# Shaping a nanobody against a UvrD-helicase domain-containing protein

The target is a UvrD-helicase domain-containing protein from a Clostridiales bacterium, possibly just one domain of it.

Target sequence: MQQQAHGKTAVLVERIIRIILEKRVDIEKIVVVTFTNAAAKEMKERIQKKIIEKLEDDSLDNMQKSYLRKQLKKLPKANISTLHSYCFKIIRNNFFNLRIKFKHTNRK

Starting nanobody: EVQLVESGGGLVQAGGSLRLSCVASGIGASIDNMAWYRQPPGNERDWVATIFGDRIVYADSVKGRFTVSRDNAKNTLYLQMNSLEPEDTATYYCWDLYGDIWGQGTLVTVSS

This is the structural model for those sequences.
Amino acid sequence: MQQQAHGKTAVLVERIIRIILEKRVDIEKIVVVTFTNAAAKEMKERIQKKIIEKLEDDSLDNMQKSYLRKQLKKLPKANISTLHSYCFKIIRNNFFNLRIKFKHTNRK
Amino acid sequence: EVQLVESGGGLVQAGGSLRLSCVASGIGASIDNMAWYRQPPGNERDWVATIFGDRIVYADSVKGRFTVSRDNAKNTLYLQMNSLEPEDTATYYCWDLYGDIWGQGTLVTVSS
Repeated sequence: MQQQAHGKTAVLVERIIRIILEKRVDIEKIVVVTFTNAAAKEMKERIQKKIIEKLEDDSLDNMQKSYLRKQLKKLPKANISTLHSYCFKIIRNNFFNLRIKFKHTNRK
Repeated sequence: EVQLVESGGGLVQAGGSLRLSCVASGIGASIDNMAWYRQPPGNERDWVATIFGDRIVYADSVKGRFTVSRDNAKNTLYLQMNSLEPEDTATYYCWDLYGDIWGQGTLVTVSS
């Protein structure tokens, strides 16, 4: 049985879900930067968990549920990572426009 | 680092069944929090199902036809696909919840 003990993380997750549902902001446009990979993984896990819980909540209408399913589709593109990982992702995704040669062995 | 390898894809007639496998390996590999996605030809990747602890959630288009299961001894996630339709034709991927780790995909083609 897994314990959930992170109050600050839970508050942030609730805010993120509220933004998605109420302001109709796609998860991929939300950036969350953490100090560690473990914290980023925990954040992503909790966001997915909350979305799944909301999808099984009969009080939500079909449009809200459809939008949440759209967010599950996009969850792999979500920017929830350490700063290093996020910067690397941005550089890689824009490599053509930046004309930067980026060798994978330059830095761990 | 975790590696994911999908297998089990192939050509099947409409109404048929296939079972896909996703083997997770490497340090820290886990199958407790994973998902199946698929990418139909010429379309964007779409969500199929997620396993998250003891909960499993399916996309509406596959509910009742697809079943996710796992074998902890083999560190393998399964997708049992029944009553296949041509619209299920896609490359199927498993995805690790905690990172940007994808398998290489396995192609499923459903002929009418």

Residues are numbered sequentially along each chain, without an antibody numbering scheme. Nothing here is measured in a lab: the structures and the verdict on each change come from computer prediction.

The nanobody starts out lying across two helical stretches of the target. Its CDR2 and CDR3 loops follow the stretch from K41 to E56, where binder R55 forms salt bridges with target E53 and E56. Framework residues Y37, D46, W47, D60 and W102, along with W95 of CDR3, cover the target from R69 to P76.

Each step changes the nanobody and is compared with the incumbent, the best design so far.

## Two loops along one helix

Problem: What happens with F52->L and V57->L in CDR2, plus Y98->G in CDR3?

Solution: The calculation disfavors the trio, and the starting design stays. F52 originally rests on target E45, K49 and I52, V57 on target I52, and Y98 on target K41 and E45, with a hydrogen bond to the latter. Removing two aromatic rings may cost too much surface, but the variant has no reliable placement to confirm this.

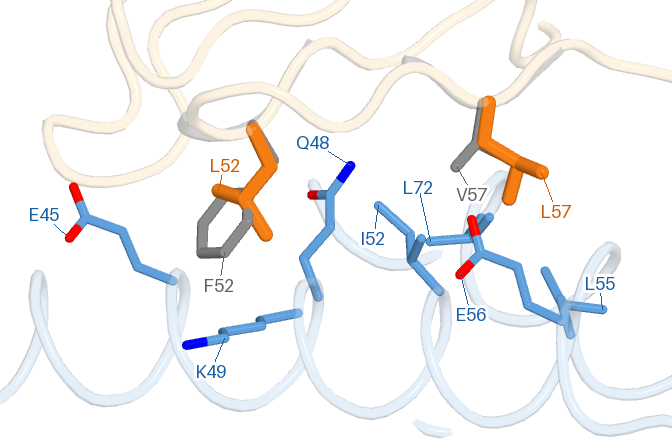
F52->L and V57->L near target E45, K49 and I52, with old side chains gray, new ones orange and target residues blue. These views use one predicted model apiece and draw its polar contacts as dashes; the discussion ignores those that don't recur across predictions.

Problem: How does I56->F in CDR2 fare alongside L97->I in CDR3?

Solution: This pair is disfavored and dropped. Binder I56 has no lasting contact, while L97 lies against target E45 and Q48. The model cannot place the variant with confidence, so neither change can be singled out.

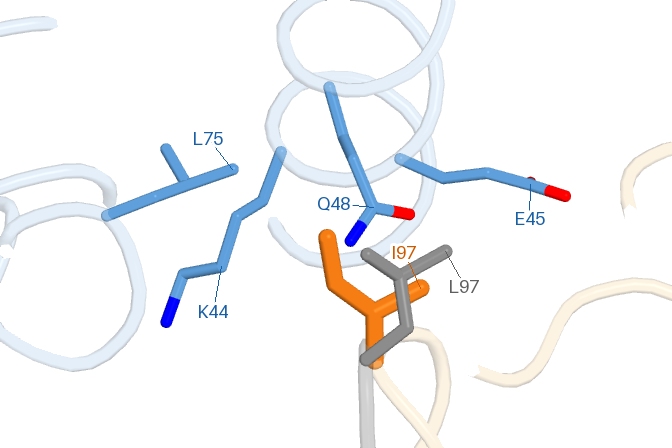
L97->I beside target K44, E45, Q48 and L75.

## CDR3 and its surroundings

Problem: What does G99->N do?

Solution: It is favored by the calculation and enters the incumbent. Glycine makes no steady contact, and asparagine only grazes target K41. So light a touch hardly explains the gain; replacing a flexible glycine may steady the loop.

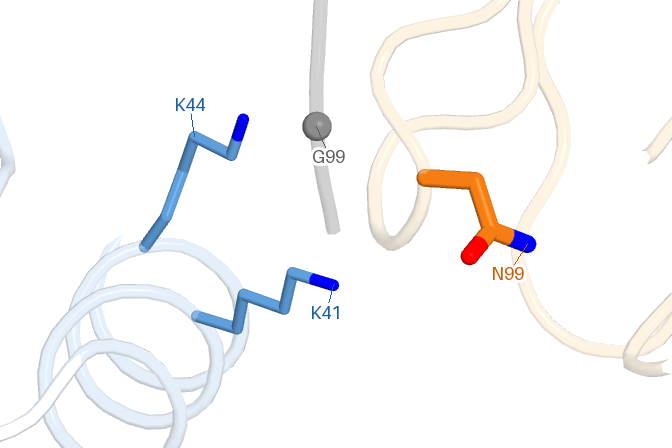
G99->N near target K41 and K44.

Problem: What comes of Y98->G alone?

Solution: The calculation is indifferent, so the incumbent stands. The tyrosine now leans only on target K41, and glycine just brushes target K41 and K44. The ring appears to contribute little.

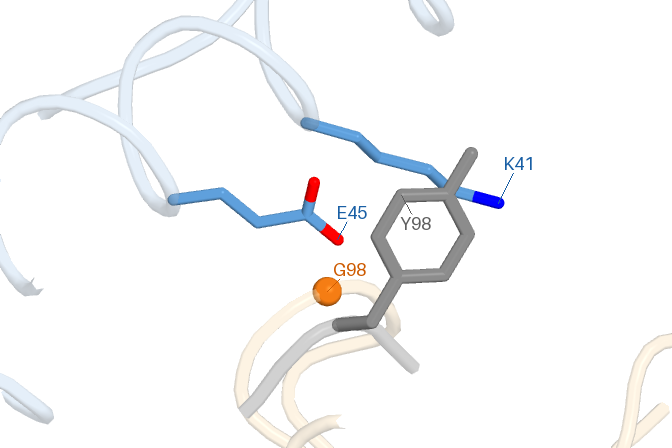
Y98->G near target K41 and E45.

Problem: How is L97->F received?

Solution: It is strongly disfavored and set aside. L97 nestles among target K44, E45, Q48 and L75, and its backbone hydrogen-bonds to that K44. With phenylalanine, no dependable arrangement emerges, perhaps because the rigid ring fits poorly among its present neighbors.

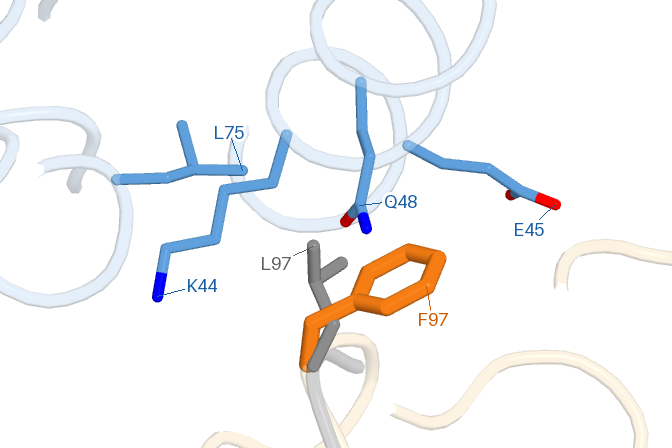
L97->F among target K44, E45, Q48 and L75.

Problem: What about Y98->F with D100->N?

Solution: The calculation disfavors them, and neither is kept. F98 adds target E45 to the tyrosine's contact with target K41. N100 trades a faint touch on target K44 for a hydrogen bond to the backbone of target P76. These gains do not explain the result, though losing a negative charge near the target's lysines might.

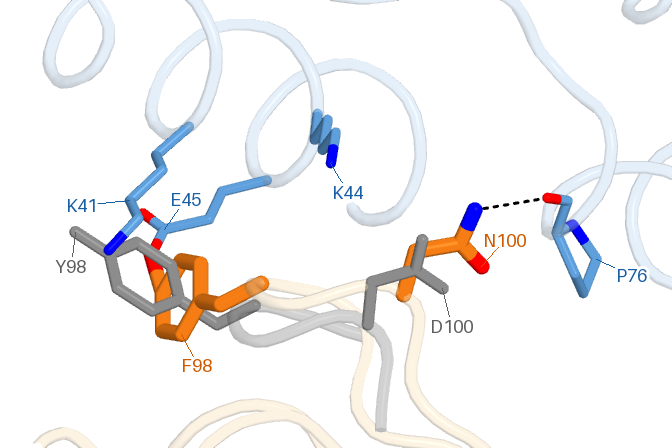
Y98->F and D100->N with target K41, K44, E45 and P76.

Problem: Where does Y98->W lead?

Solution: It is neither favored nor disfavored, and tyrosine stays. Tryptophan extends the contact from target K41 to E42 and E45. With glycine and tryptophan scoring alike, size seems to matter little here.

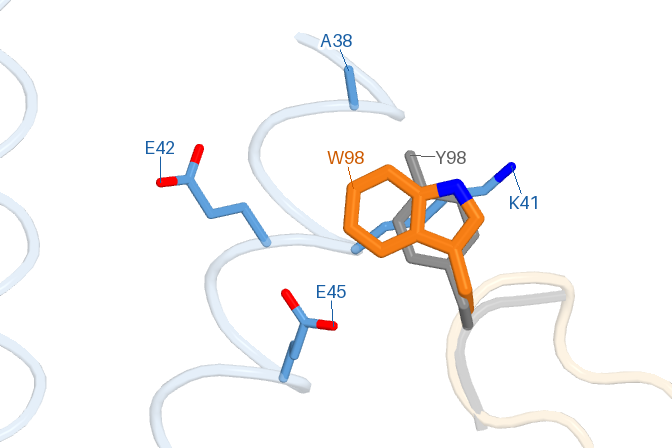
Y98->W beside target K41, E42 and E45.

Problem: What follows from F52->A in CDR2, with W95->I and D100->W?

Solution: The set is heavily disfavored and discarded. It removes the F52 ring from target E45, K49 and I52, takes W95 off target L75 and P76, and puts bulk where D100 skims target K44. Lost aromatic packing is a plausible cause, but the variant's position is too uncertain to tell.

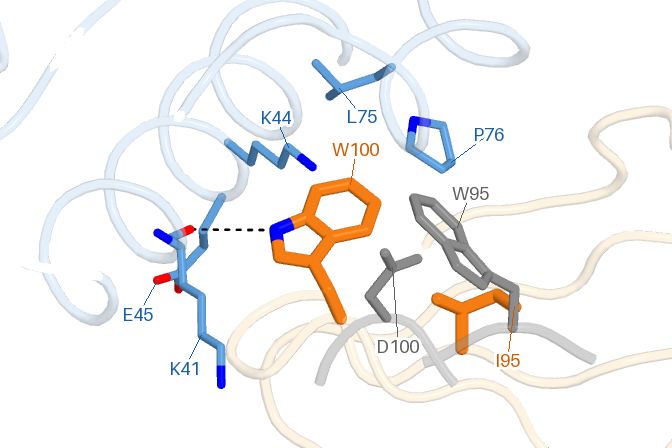
D100->W and W95->I near target K44, L75 and P76.

## The hydrophobic patch and its flanking loops

Problem: What is the effect of T50->L in CDR2 together with Y98->G?

Solution: The calculation strongly favors the pair, and both join the incumbent. Threonine only grazes target Q48 and I52, whereas leucine packs against target I52 and L72, a hydrophobic patch suited to its nonpolar side chain. G98 lightly touches target K41, K44 and E45.

New hydrogen bonds also link the backbones of binder M34 and I51 to target Q48, and binder W47 to the backbone of target R69. Since Y98->G alone is neutral, the leucine probably drives the gain.

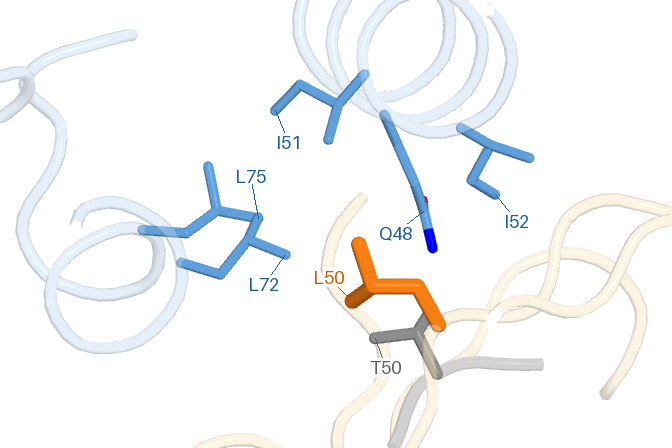
T50->L among target Q48, I52, L72 and L75.

Problem: How do V57->L and N99->H fare together?

Solution: They are strongly disfavored, leaving the incumbent in place. Leucine meets target I52 and L55 just as valine does, and histidine, like asparagine, skims target K41. Elsewhere, binder L97 gains target E45, but binder I51 loses its hydrogen bond to target Q48, and F52 leaves target E45 and Q48. This suggests that CDR2 shifts.

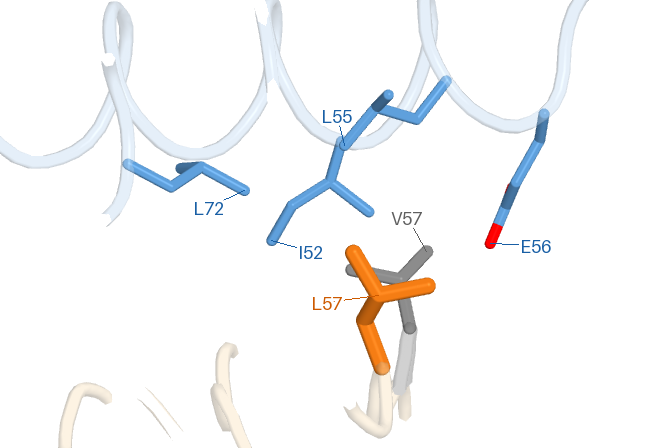
V57->L near target I52, L55 and E56.

Problem: What does L97->I do by itself?

Solution: The calculation sees little difference, and leucine remains. Of leucine's contacts with target K44, Q48 and L75, isoleucine retains only Q48. That full set is apparently not essential in this design.

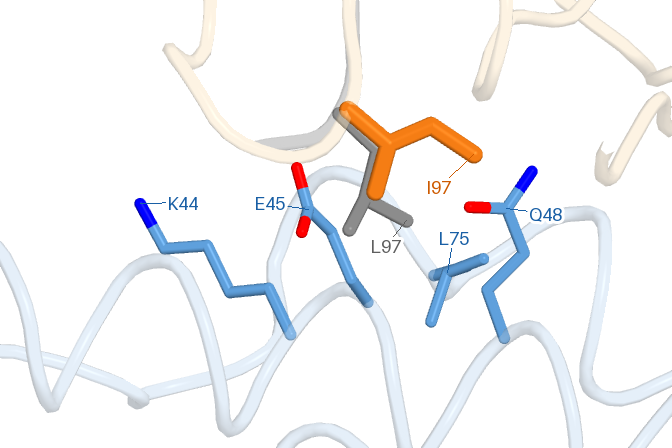
L97->I with target K44, Q48 and L75.

Problem: What results from W95->R and L97->V?

Solution: Both are dropped, as the calculation strongly disfavors the combination. W95 covers target L75 and P76, and L97 reaches target K44, Q48 and L75. Arginine would bring charge to a nonpolar spot while valine shortens the reach. Either could hurt, and no trustworthy complex is available to decide.

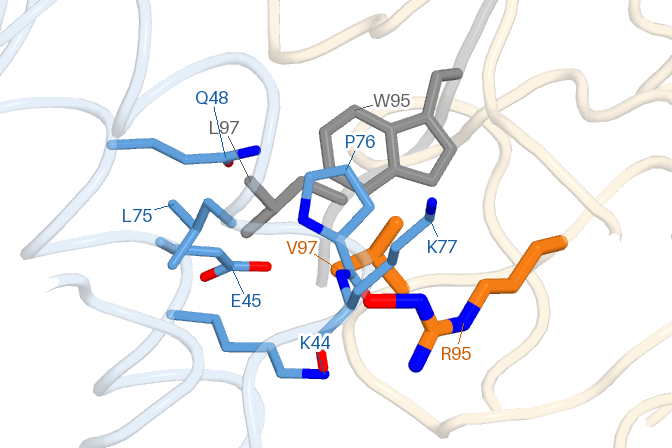
L97->V and W95->R near target Q48, L75 and P76.

Problem: What about G98->E in CDR3?

Solution: It is sharply disfavored, so glycine stays. G98 sits lightly by target K41, K44 and E45, and the variant finds no convincing fit. Large uncharged residues are tolerated here in the previous incumbent, so repulsion from target E45 is a possible cause.

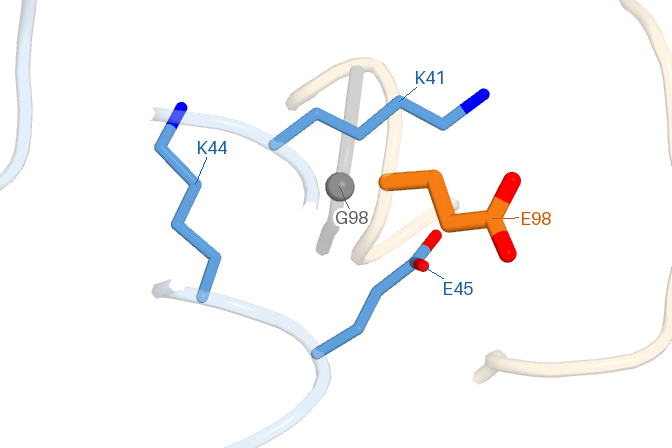
G98->E near target K41, K44 and E45, with the variant laid onto the earlier design's pose.

## CDR2 and the neighboring loops

Problem: How does the design take F52->L, R55->W and N99->D?

Solution: The calculation strongly disfavors this set, and the incumbent holds. F52 lies on target E45, Q48 and K49, and N99 grazes target K41. R55 rests on target I52 and pairs with target E53 and E56, salt bridges that tryptophan cannot make. Their loss may matter, but three changes and an unresolved placement leave the cause open.

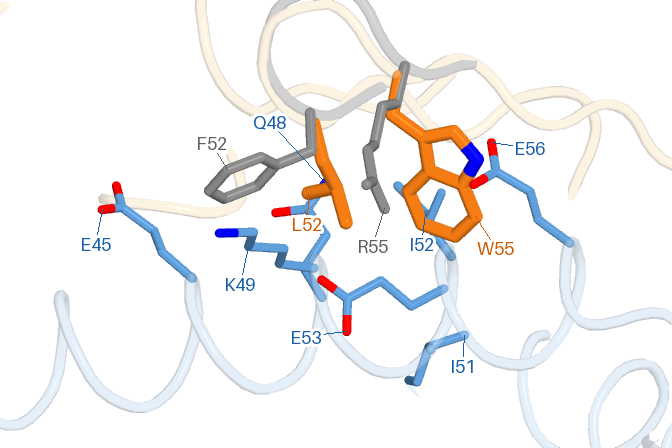
R55->W and F52->L near target K49, E53 and E56, with the variant laid onto the earlier design's pose.

Problem: What does V57->L do alone?

Solution: It is strongly disfavored and not adopted. Position 57 still meets target I52 and L55, yet binder M34, I51 and F52 all lose their interactions with target Q48. New contacts from binder N33 and L97 to target E45 do not compensate. The longer side chain may push the loops out of register, and could by itself account for the earlier result with N99->H.

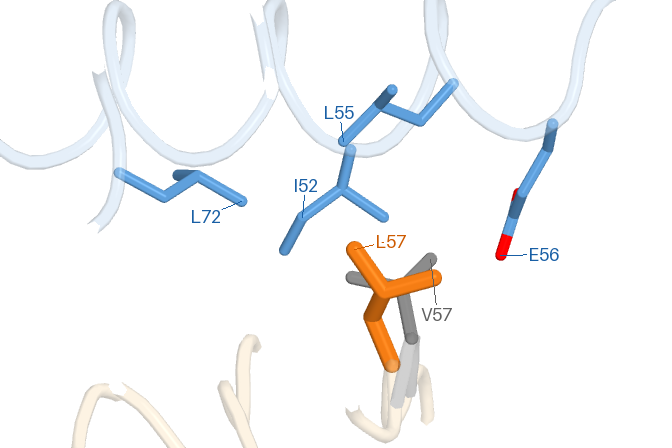
V57->L beside target I52, L55 and L72.

Problem: What comes of L50->F with F52->P?

Solution: The pair is disfavored by the calculation and left behind. F50 adds target Q48 and L75 to leucine's contacts, while P52 keeps target Q48 and K49 and swaps E45 for I52. Binder Y37 and W47 also gain target K73. However, both backbone hydrogen bonds to target Q48 disappear, which may outweigh the extra packing.

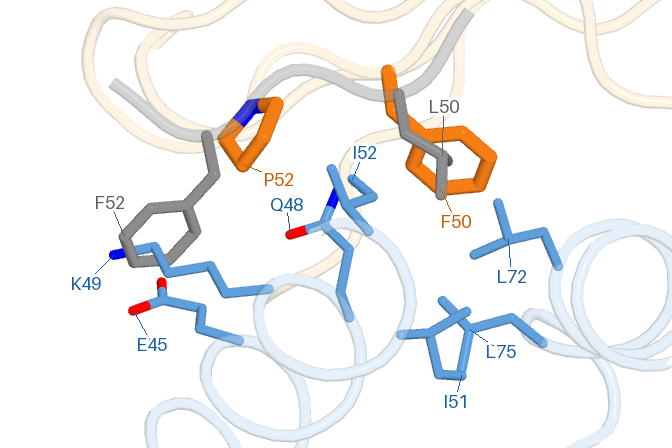
L50->F and F52->P among target Q48, K49, I52 and L72.

Problem: What happens with N33->T in CDR1, F52->R and L97->F?

Solution: The calculation favors the trio, which becomes the incumbent. T33 packs against target E45 and Q48, which asparagine only brushes. R52 gives up those two residues but stays on target K49, despite their like charges. F97 keeps target K44 and L75 and releases Q48. Binder V57 gains target E56, and binder D96 comes close to the similarly charged target E45.

No single change can take the credit. L97->F alone is strongly disfavored in an earlier design, so its effect seems to depend on its surroundings.

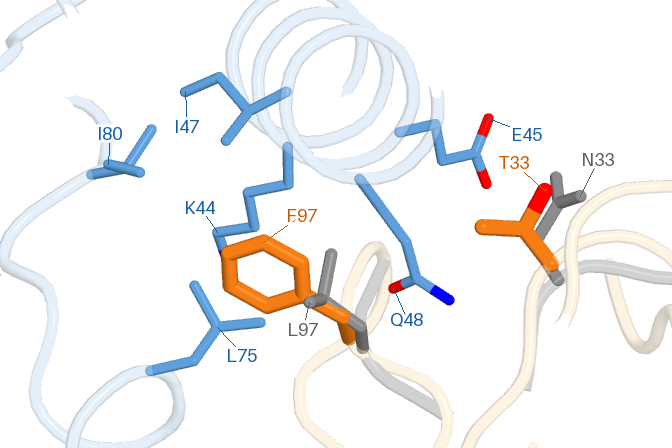
L97->F and N33->T with target K44, E45, Q48 and L75.

## What this target wants

The best design overall carries N33->T, T50->L, F52->R, L97->F, Y98->G and G99->N. The calculation strongly favors it over the start and models its interface with confidence.

Final nanobody: EVQLVESGGGLVQAGGSLRLSCVASGIGASIDTMAWYRQPPGNERDWVALIRGDRIVYADSVKGRFTVSRDNAKNTLYLQMNSLEPEDTATYYCWDFGNDIWGQGTLVTVSS

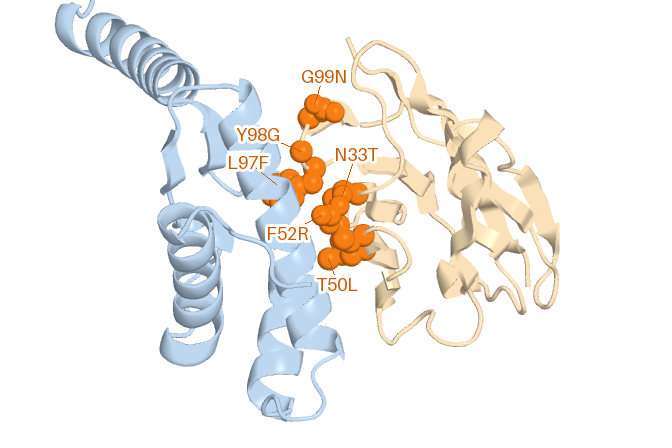
The whole final complex, with the target pale blue, the binder pale orange and side chains that differ from the start as orange spheres.

The predictions favor leucine at binder position 50 against target I52 and L72, compact valine at 57, and backbone hydrogen bonds from binder M34 and I51 to target Q48. The best design also keeps aromatic W95 and W102 over target P76, Y37 and W47 along target L72, and salt bridges from R55 to target E53 and E56 and from D60 to target R69. None of these retained residues is tested alone.

Asparagine is favored over glycine at binder position 99, and T33, R52 and F97 are supported only as a set. Position 98 accepts uncharged residues of very different sizes. The predictions argue against glutamate at 98, leucine at 57, and added bulk that comes at the expense of the hydrogen bonds to target Q48.